Minibinder design against a DUF6036 domain-containing protein

The target was a DUF6036 domain-containing protein from Actinomycetota.

Target sequence: MTFDPARVFATLERHGVDYVTIGAFAVIAHGYVRATADIDLVARQDRDNLERLAAAFAELRARRRGVDAHLLDIDPTDPDTLANGASFTLDTDAGPVDCLTDVPGADDYPSLRSRAVETTAAGVTIRVVGLADLIRMKRASGRPQDLRDIANLSPPPDSSP

Starting binder sequence: MRDREAYIDGFLFAFKLVYPDITPETLERIEAALEQFLRDNPDIDDEDDFQRFFNRAFAEFRQ

Predicted structure:
């Protein structure tokens, strides 16, 4: 199976989705190349944005990750479903995508968005959470990988731009 | 553990993100090294060991 992050980000950008990348790809965007196999994002929760997000998820053929025995009527391509304020863990044709809410250590979306930075990879623009916000979220989560990410994002103080 | 080949795909994209002028030839060499590592370590799923190997491979390709 392939994981195609460029396709995920390009699709989000093409649909004009207002989002911020968090998690491992945010760590990577701030300069620490590490292994990851999924994309974590937060999205603006206004209805117009959730409609754009649903359209992007429909193009990627997103479906809720889970065993086939789960017959829940949860459709991540339906804006009404996305508007429920829940986090969604999805499989897509381009790989796994997690759309998260209530992330520990995260400020409200407008604040995260205002400090977000943009970068480009493979011709695709990617919006990424700011470094300080990323570190706060990883400290709040506190898992071993999160602490390792903090250590690798915190070079000697005089070398950090 | 997720699909090990998806980790290769994500890692190669991560190189493009951090090093936007990386050449396709260098990416192909990194991919080959990662694939060989996975073949040599079929039951490893410790991300620390994976990260250490990837960091060494990266240092070698930086010259």
């Amino acid at each position: 199976m392939t994981f195609d992050p460029a396709r995920v980000f390009a699709t989000l950008e093409r649909h004009g989705v207002d989002y911020v990348t968090i998690g491992a790809f945010a760590v990577i965007a701030h300069g620490y190349v590490r292994a990851t196999a999924d994309i974590d994002l937060v999205a603006r929760q206004d209805r117009d944005n959730l409609e754009r997000l649903a359209a992007a998820f429909a193009e990627l053929r997103a479906r809720r990750r889970g065993v086939d025995a789960h017959l829940l009527d949860i459709d991540p391509t339906d804006p009404d479903t996305l508007a429920n304020g829940a986090s969604f863990t999805l499989d897509t044709d381009a790989g796994p995508v997690d759309c998260l809410t209530d992330v520990p250590g995260a400020d409200d979306y407008p604040s995260l968005r205002s400090r977000a930075v943009e970068t480009t990879a493979a011709g695709v623009t990617i919006r990424v959470v700011g470094l300080a916000d990323l570190i706060r979220m990883k400290r709040a989560s506190g898992r071993p990988q999160d602490l390792r990410d903090i250590a690798n994002l915190s070079p000697p103080p005089d070398s950090s731009p | 553990m997720r699909d090990r080949e998806a980790y290769i795909d994500g890692f190669l994209f991560a190189f493009k993100l951090v090093y936007p002028d990386i050449t396709p030839e260098t990416l192909e060499r990194i991919e080959a090294a990662l694939e060989q590592f996975l073949r040599d370590n079929p039951d490893i799923d410790d991300e620390d060991d994976f990260q250490r190997f990837f960091n060494r491979a990266f240092a070698e390709f930086r010259q």

All structures and changes in binding described here were computed predictions, not laboratory measurements.

The first candidate changed tyrosine 7 to leucine and phenylalanine 11 to tryptophan in the binder's first helix. Tyr7 had rested on target Ala35, Thr36 and Ala37, and Phe11 on Val33, Arg34 and Ala35 of the same loop. The calculation disfavored the pair. Leu7 reached only Ala35, Trp11 left Val33, and binder Arg2 lost its contacts with target Ala37 and Asp38, including a salt bridge. Poorer coverage of the loop may explain the result, though the substitutions could not be separated.

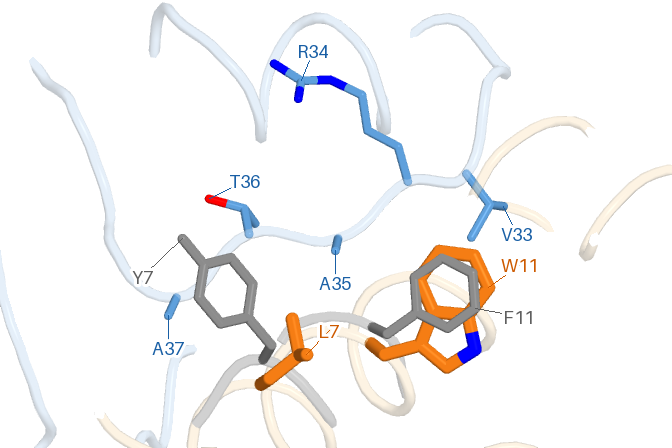
Tyrosine 7 to leucine and phenylalanine 11 to tryptophan, with old side chains in gray, new ones in orange and target Val33 through Ala37 in blue. The close-ups each come from a single predicted structure, whose polar contacts are dashed; the discussion ignores those that don't recur across predictions.

Four substitutions came next: glutamate 25 to alanine, glutamate 31 to arginine, aspartate 49 to glutamate and arginine 62 to leucine. These positions, in the second and third helices, had no lasting contact with the target. The candidate ranked about level with the starting design, which remained the incumbent. The new side chains also stayed clear of the target, probably why the changes in charge mattered little.

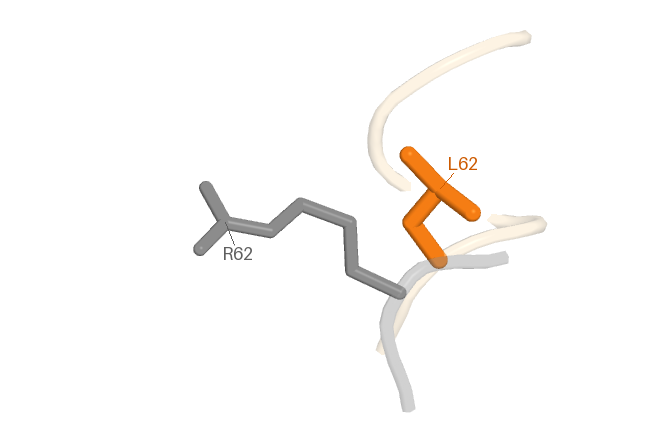
Arginine 62 to leucine, with no target residue near enough to draw.

Another candidate combined phenylalanine 13 to glutamine with phenylalanine 50 to tyrosine. Phe13, in the first helix, had nestled among target Pro5, Ala6, Phe9, Phe25, Ala121 and Ile126, while Phe50, in the third, had no regular partner on the target. Predicted affinity fell sharply, and the model could not place the binder reliably. A polar amide in that hydrophobic pocket was the likelier cause, although Tyr50 may have contributed.

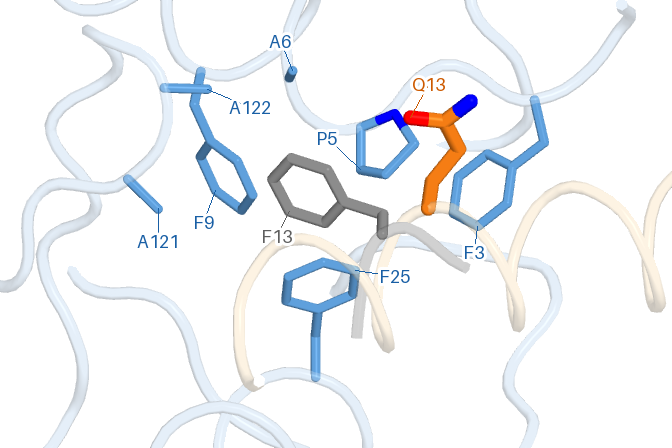
Phenylalanine 13 to glutamine, among target residues including Pro5, Phe9, Phe25 and Ala121.

Isoleucine 22 to valine, in the loop after the first helix, was paired with phenylalanine 58 to isoleucine in the third helix. Neither original residue touched the target consistently. This candidate ranked better and became the incumbent. Ile58 now lay against target Val33, while Val22 stayed out of contact. Binder Glu47 gained a salt bridge to target Arg34, and binder Gln51 a hydrogen bond to the Val33 backbone. Meanwhile binder Arg2 parted from target Asp38, and binder Phe11 from Arg34. The third helix may have settled more closely onto the target loop, but neither substitution was tested alone.

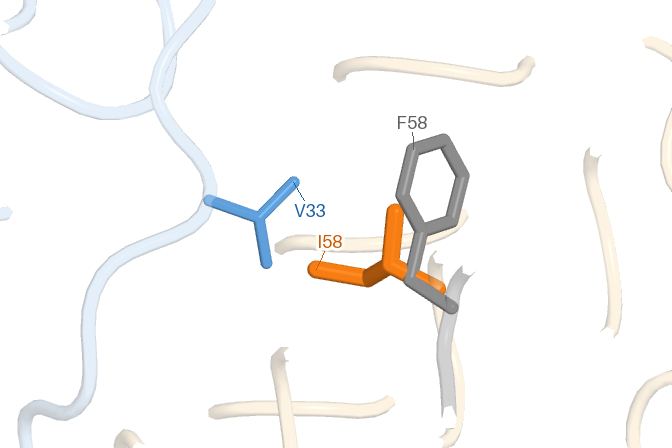
Phenylalanine 58 to isoleucine, beside target Val33.

Valine 18 to aspartate altered a first-helix residue that leaned on target Ile28, Gly31 and Val33. Predicted affinity was essentially unchanged, and Val18 was retained. Asp18 kept those neighbors and added a hydrogen bond to the Val33 backbone, which perhaps offset the cost of drawing a charged group out of water.

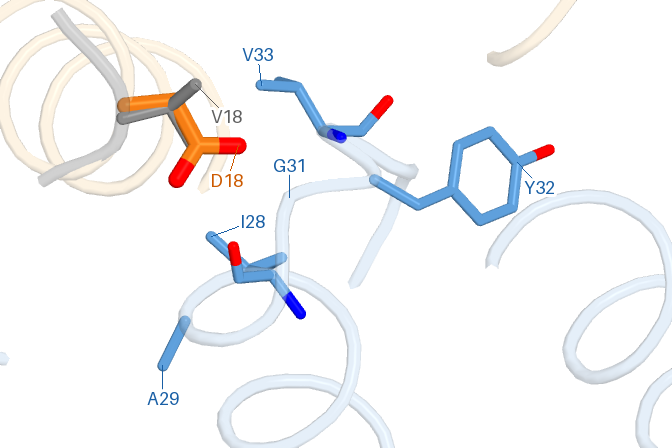
Valine 18 to aspartate, near target Ile28, Gly31 and Val33.

Near the binder's N-terminus, a candidate changed arginine 2 to isoleucine, glutamate 5 to arginine, alanine 6 to lysine and tyrosine 7 to arginine. Arg2 was by then free of the target, Glu5 grazed target Thr2, the Ala6 backbone hydrogen-bonded to Thr2, and Tyr7 covered target Ala35 through Ala37. The set was predicted to destabilize the complex and was dropped. Ile2 and Arg5 found no partners, Lys6 lay on target Phe3 and Pro96 without the earlier hydrogen bond, and Arg7 only skimmed the loop. Binder Leu17 also lost target Ile126, and binder Val18 lost Gly31. As with leucine at position 7, losing the ring's flat surface was a plausible but unisolated cause.

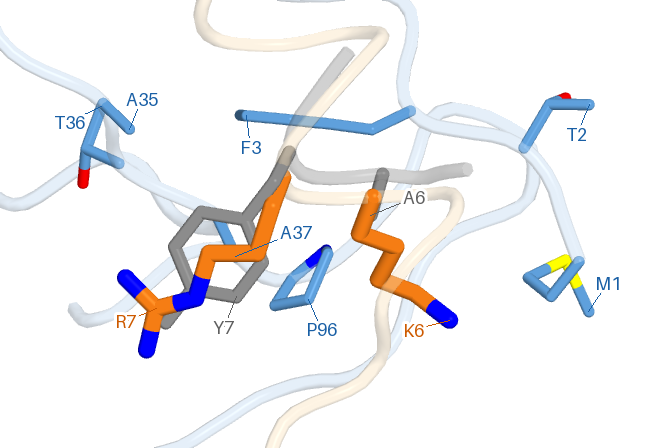
Alanine 6 to lysine and tyrosine 7 to arginine, with target Thr2, Phe3, Ala35 through Ala37 and Pro96.

Phenylalanine 13 to asparagine was tried alone. In the incumbent, the ring sat among target Pro5, Ala6, Phe9, Phe25, Ala121 and Ala122. By the model, this candidate was far less likely to bind, and no trustworthy arrangement of the complex emerged. The loss could be assigned to position 13, where a short polar side chain presumably could neither fill the pocket nor make up for the water it shed.

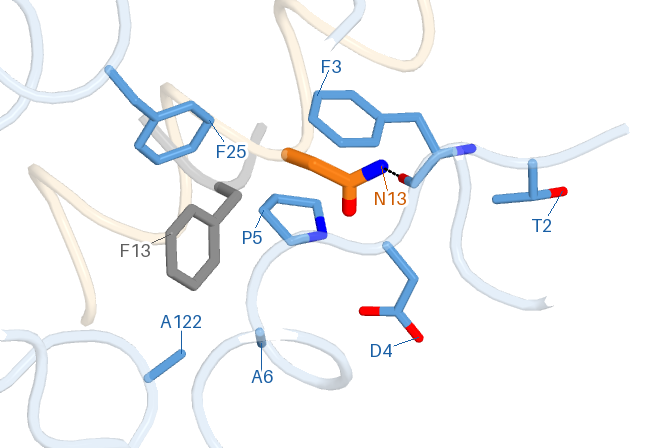
Phenylalanine 13 to asparagine, near target Pro5, Ala6, Phe25 and Ala122.

One helical turn along, leucine 17 to isoleucine replaced a residue touching target Ile28, Ala29, Thr119, Ala121 and Ile126. The calculation favored it, and it was carried forward. Ile17 kept Ile28, Ala121 and Ile126, gave up Ala29 and Thr119, and reached Phe25, which also lined the pocket for binder Phe13. Since the two isomers are equal in size, the gain probably came from shape, with the branch nearer the backbone fitting this hydrophobic surface better.

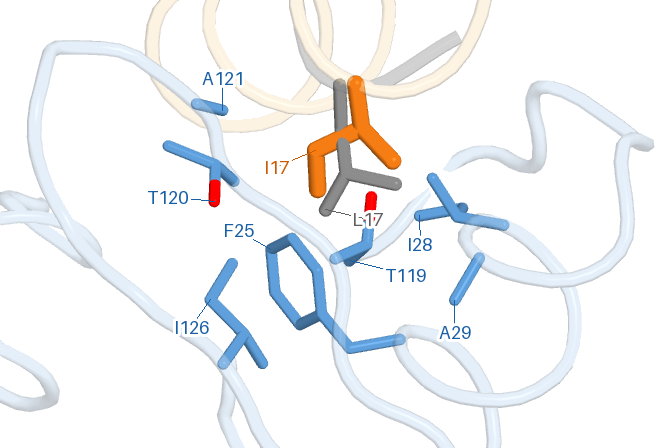
Leucine 17 to isoleucine, with target residues including Phe25, Ile28, Ala121 and Ile126.

The next candidate carried aspartate 9 to asparagine, phenylalanine 15 to valine and phenylalanine 54 to isoleucine. In the first helix, Asp9 hydrogen-bonded to the backbone of target Thr2 and Phe3 and rested against Phe3, while Phe15 brushed target Val33. In the third, Phe54 sat on target Ala35. It ranked worse, so the incumbent stood. Asn9 kept only the hydrogen bond to Phe3, and Val15 and Ile54 made glancing contact with Val33 and Ala35, respectively. Binder Phe50 moved onto Ala35, but the salt bridge between binder Glu47 and target Arg34 disappeared. Shrinking two aromatic residues together may have loosened the binder's support for the loop.

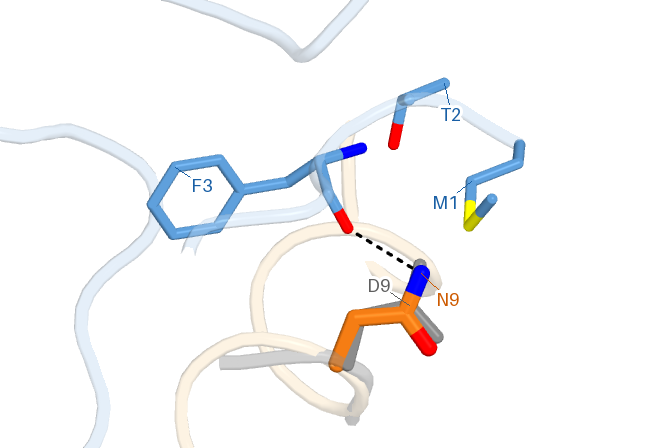
Aspartate 9 to asparagine, beside target Met1, Thr2 and Phe3.

Glutamine 36 to arginine added a positive charge at a second-helix position that did not engage the target. The calculation was indifferent, and Gln36 stayed. Arg36 also made no lasting contact, consistent with a position away from the interface.

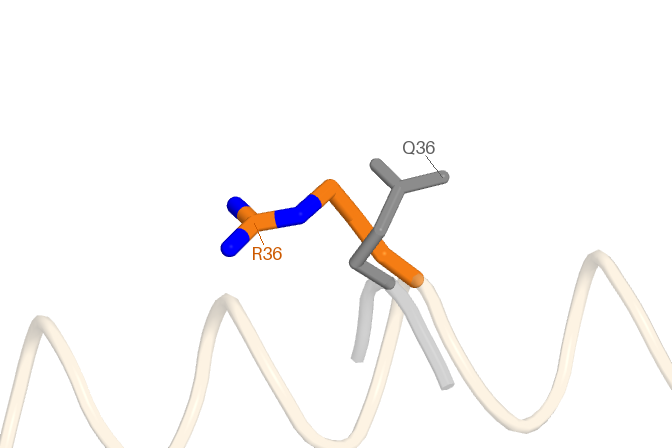
Glutamine 36 to arginine, too far from the target for any of its residues to appear.

Aspartate 9 to asparagine and phenylalanine 54 to isoleucine returned, this time with asparagine 55 to aspartate. As before, Asp9 bonded to the backbone of target Thr2 and Phe3, and Phe54 sat on target Ala35. Asn55 only grazed target Val33. Predicted affinity rose, and all three substitutions entered the incumbent. Asn9 retained its hydrogen bond and packing with Phe3, Ile54 spanned Val33 and Ala35, and Asp55 hydrogen-bonded to target Tyr32. Binder Gln51 also bonded to Tyr32, and binder Phe50 settled on Ala35. A carboxylate is a good hydrogen-bond acceptor, so Asp55 may have helped, but the contrast with the earlier trio could equally have come from keeping Phe15.

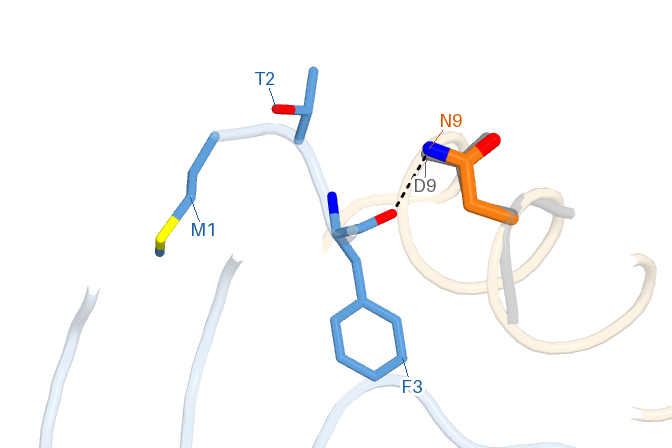
Aspartate 9 to asparagine, shown with target Met1 through Phe3.

Lysine 16 to methionine was then combined with arginine 29 to lysine. Lys16, in the first helix, lightly touched target Ala121, and Arg29, in the second, stayed off the target. The pair was disfavored by the calculation and not kept. Met16 lay against target Ala122, binder Ile17 gained target Ala29, and Lys29 remained out of contact, but binder Asp55 lost its hydrogen bond to target Tyr32. That loss may have outweighed the added packing, though the contacts did not show why it occurred.

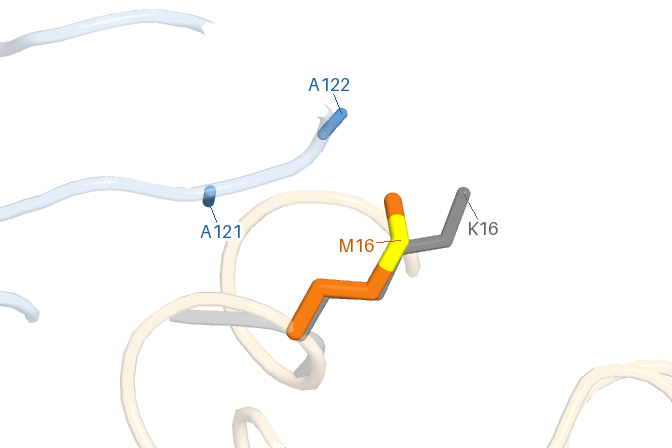
Lysine 16 to methionine, next to target Ala121 and Ala122.

A further candidate changed arginine 2 to glycine, aspartate 3 to proline, tyrosine 19 to histidine and phenylalanine 50 to valine. Arg2 had no target partner and Asp3 brushed target Met1, while Tyr19, just past the first helix, lay on target Val33 and Phe50 on target Ala35. It ranked far worse than the incumbent. Gly2 and Pro3 were out of contact, and His19 and Val50 retained only faint contact with Val33 and Ala35, respectively. New packing of binder Ala6 on target Ala37 and binder Gln51 on target Tyr32 did not rescue it. A smaller, more polar ring beside Val33 may have hurt, but the contacts did not fully explain so large a drop.

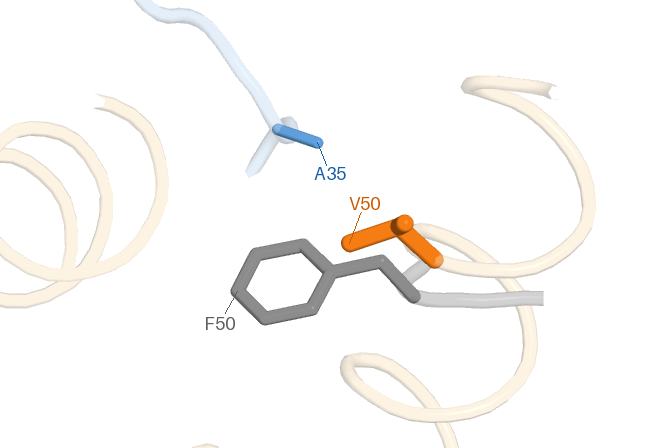
Phenylalanine 50 to valine, beside target Ala35.

Phenylalanine 13 to tryptophan came with isoleucine 17 to asparagine, tyrosine 19 to phenylalanine and aspartate 55 to glutamate. Phe13 and Ile17 had shared the target's hydrophobic surface around Phe25, Ala121 and Ile126. Tyr19 had rested on target Val33, and Asp55 had bonded to target Tyr32. The combination was predicted to destabilize the complex severely, and the binder's position became uncertain. Tryptophan may have overfilled the pocket, or asparagine may have put a polar group on a greasy surface, but no substitution could be singled out.

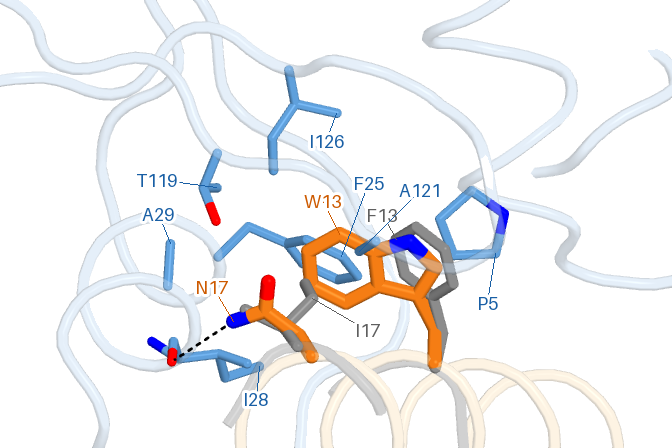
Phenylalanine 13 to tryptophan and isoleucine 17 to asparagine, with target residues including Pro5, Phe25, Ile28 and Ile126.

Arginine 2 to phenylalanine, aspartate 3 to glutamate, phenylalanine 13 to glutamine and isoleucine 54 to phenylalanine formed another candidate. Arg2 had been free, Asp3 had skimmed target Met1, Phe13 had filled its pocket, and Ile54 had covered target Val33 and Ala35. The calculation strongly disfavored it and again gave no dependable complex. Gln13 was the leading suspect, since the similar amide of asparagine had caused such a collapse alone.

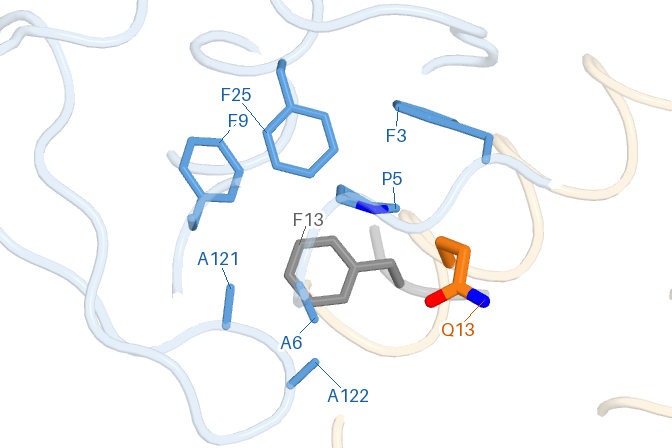
Phenylalanine 13 to glutamine, surrounded by target Phe3, Pro5, Ala6, Phe9 and Phe25.

The following candidate changed arginine 2 to proline, leucine 34 to methionine, phenylalanine 50 to valine and glutamate 60 to aspartate. Only Phe50 had touched the target, at Ala35. By the model, this design was more likely to bind, and it replaced the incumbent. Val50 still sat against Ala35, and the other new residues stayed off the target. The contacts offered no clear reason for the gain, which may have arisen within the binder's fold. Val50 was evidently acceptable here, so it was unlikely to have been the sole cause of the earlier steep drop.

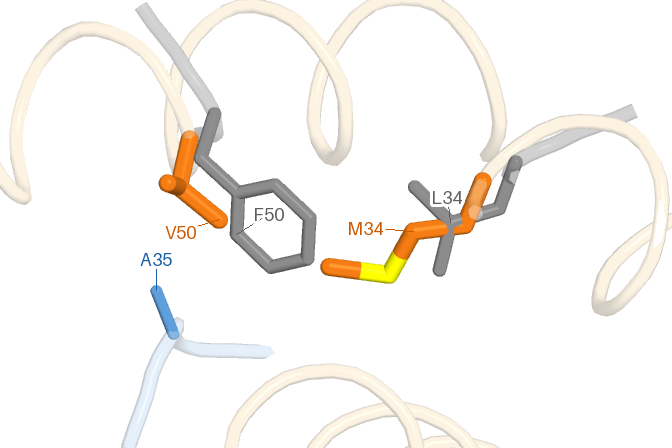
Phenylalanine 50 to valine and leucine 34 to methionine, with target Ala35.

Aspartate 3 to phenylalanine, glycine 10 to lysine, phenylalanine 11 to isoleucine and aspartate 48 to asparagine were tried together. Asp3 had grazed target Met1 and Thr2, and Gly10 target Phe3 and Thr36. Phe11 had rested on target Val33, and Asp48, in the third helix, had formed a salt bridge with target Arg148. Predicted affinity fell steeply, and the incumbent was kept. The binder's new Phe3 found no partner, Lys10 pressed on target Phe3, Ile11 shifted to Arg34 and Ala35, and neutral Asn48 hardly reached Arg148. Binder Ala6 lost target Phe3, and binder Tyr7 lost Thr36 and Ala37. A long side chain in glycine's place may have pushed the first helix away, compounding the loss of the salt bridge.

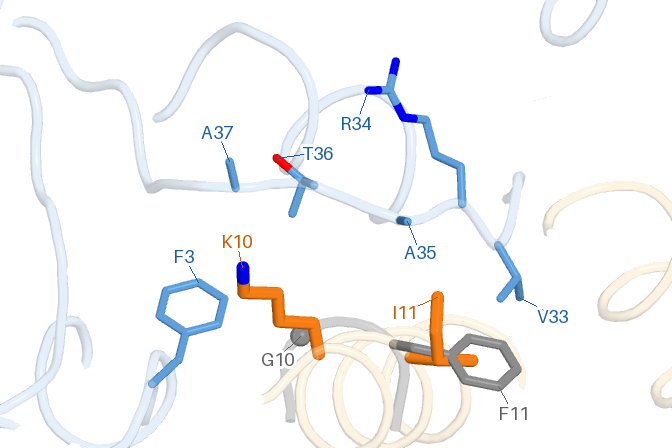
Glycine 10 to lysine and phenylalanine 11 to isoleucine, near target Phe3 and Val33 through Ala37.

The best design overall was the incumbent carrying Pro2, Asn9, Ile17, Val22, Met34, Val50, Ile54, Asp55, Ile58 and Asp60. It ranked far better than the starting binder, and its interface was predicted with confidence.

Final binder sequence: MPDREAYINGFLFAFKIVYPDVTPETLERIEAAMEQFLRDNPDIDDEDDVQRFIDRAIADFRQ

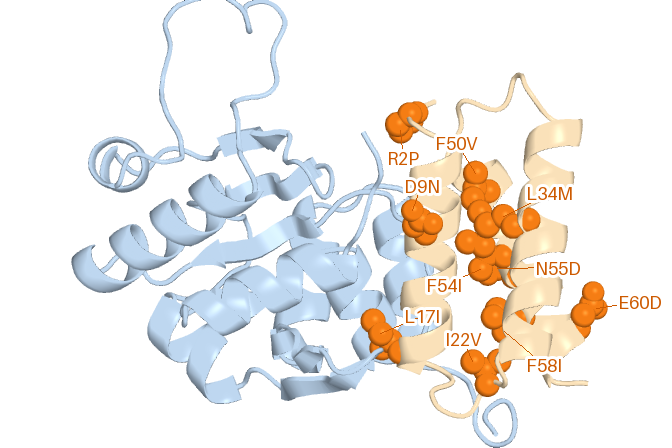
The final complex, with the target in pale blue, the binder in pale orange and side chains differing from the start as orange spheres.

The predictions favored a binder that anchored its first helix in the target's hydrophobic surface around Phe9, Phe25, Ile28 and Ile126. The clearest preferences were phenylalanine at binder position 13 and isoleucine over leucine at 17, with Ala14 and Val18 extending the contact. Along the target loop from Tyr32 to Ala37, the favored designs kept aromatic Tyr7, Phe11 and Tyr19 and used branched aliphatic residues at 50, 54 and 58, although that evidence came from combined substitutions. Their polar contacts paired binder Asn9 with the backbone of target Phe3, Glu47 with target Arg34, Asp48 with target Arg148, and Gln51 and Asp55 with target Tyr32, with Gln51 also bonding to the loop's backbone.

The calculations argued most firmly against a polar residue at binder position 13. They also disfavored candidates that replaced Tyr7 or Phe11, or that enlarged Gly10 while neutralizing Asp48. Aspartate at 18 and the charge changes at 25, 31, 36 and 62 were tolerated but brought no predicted benefit.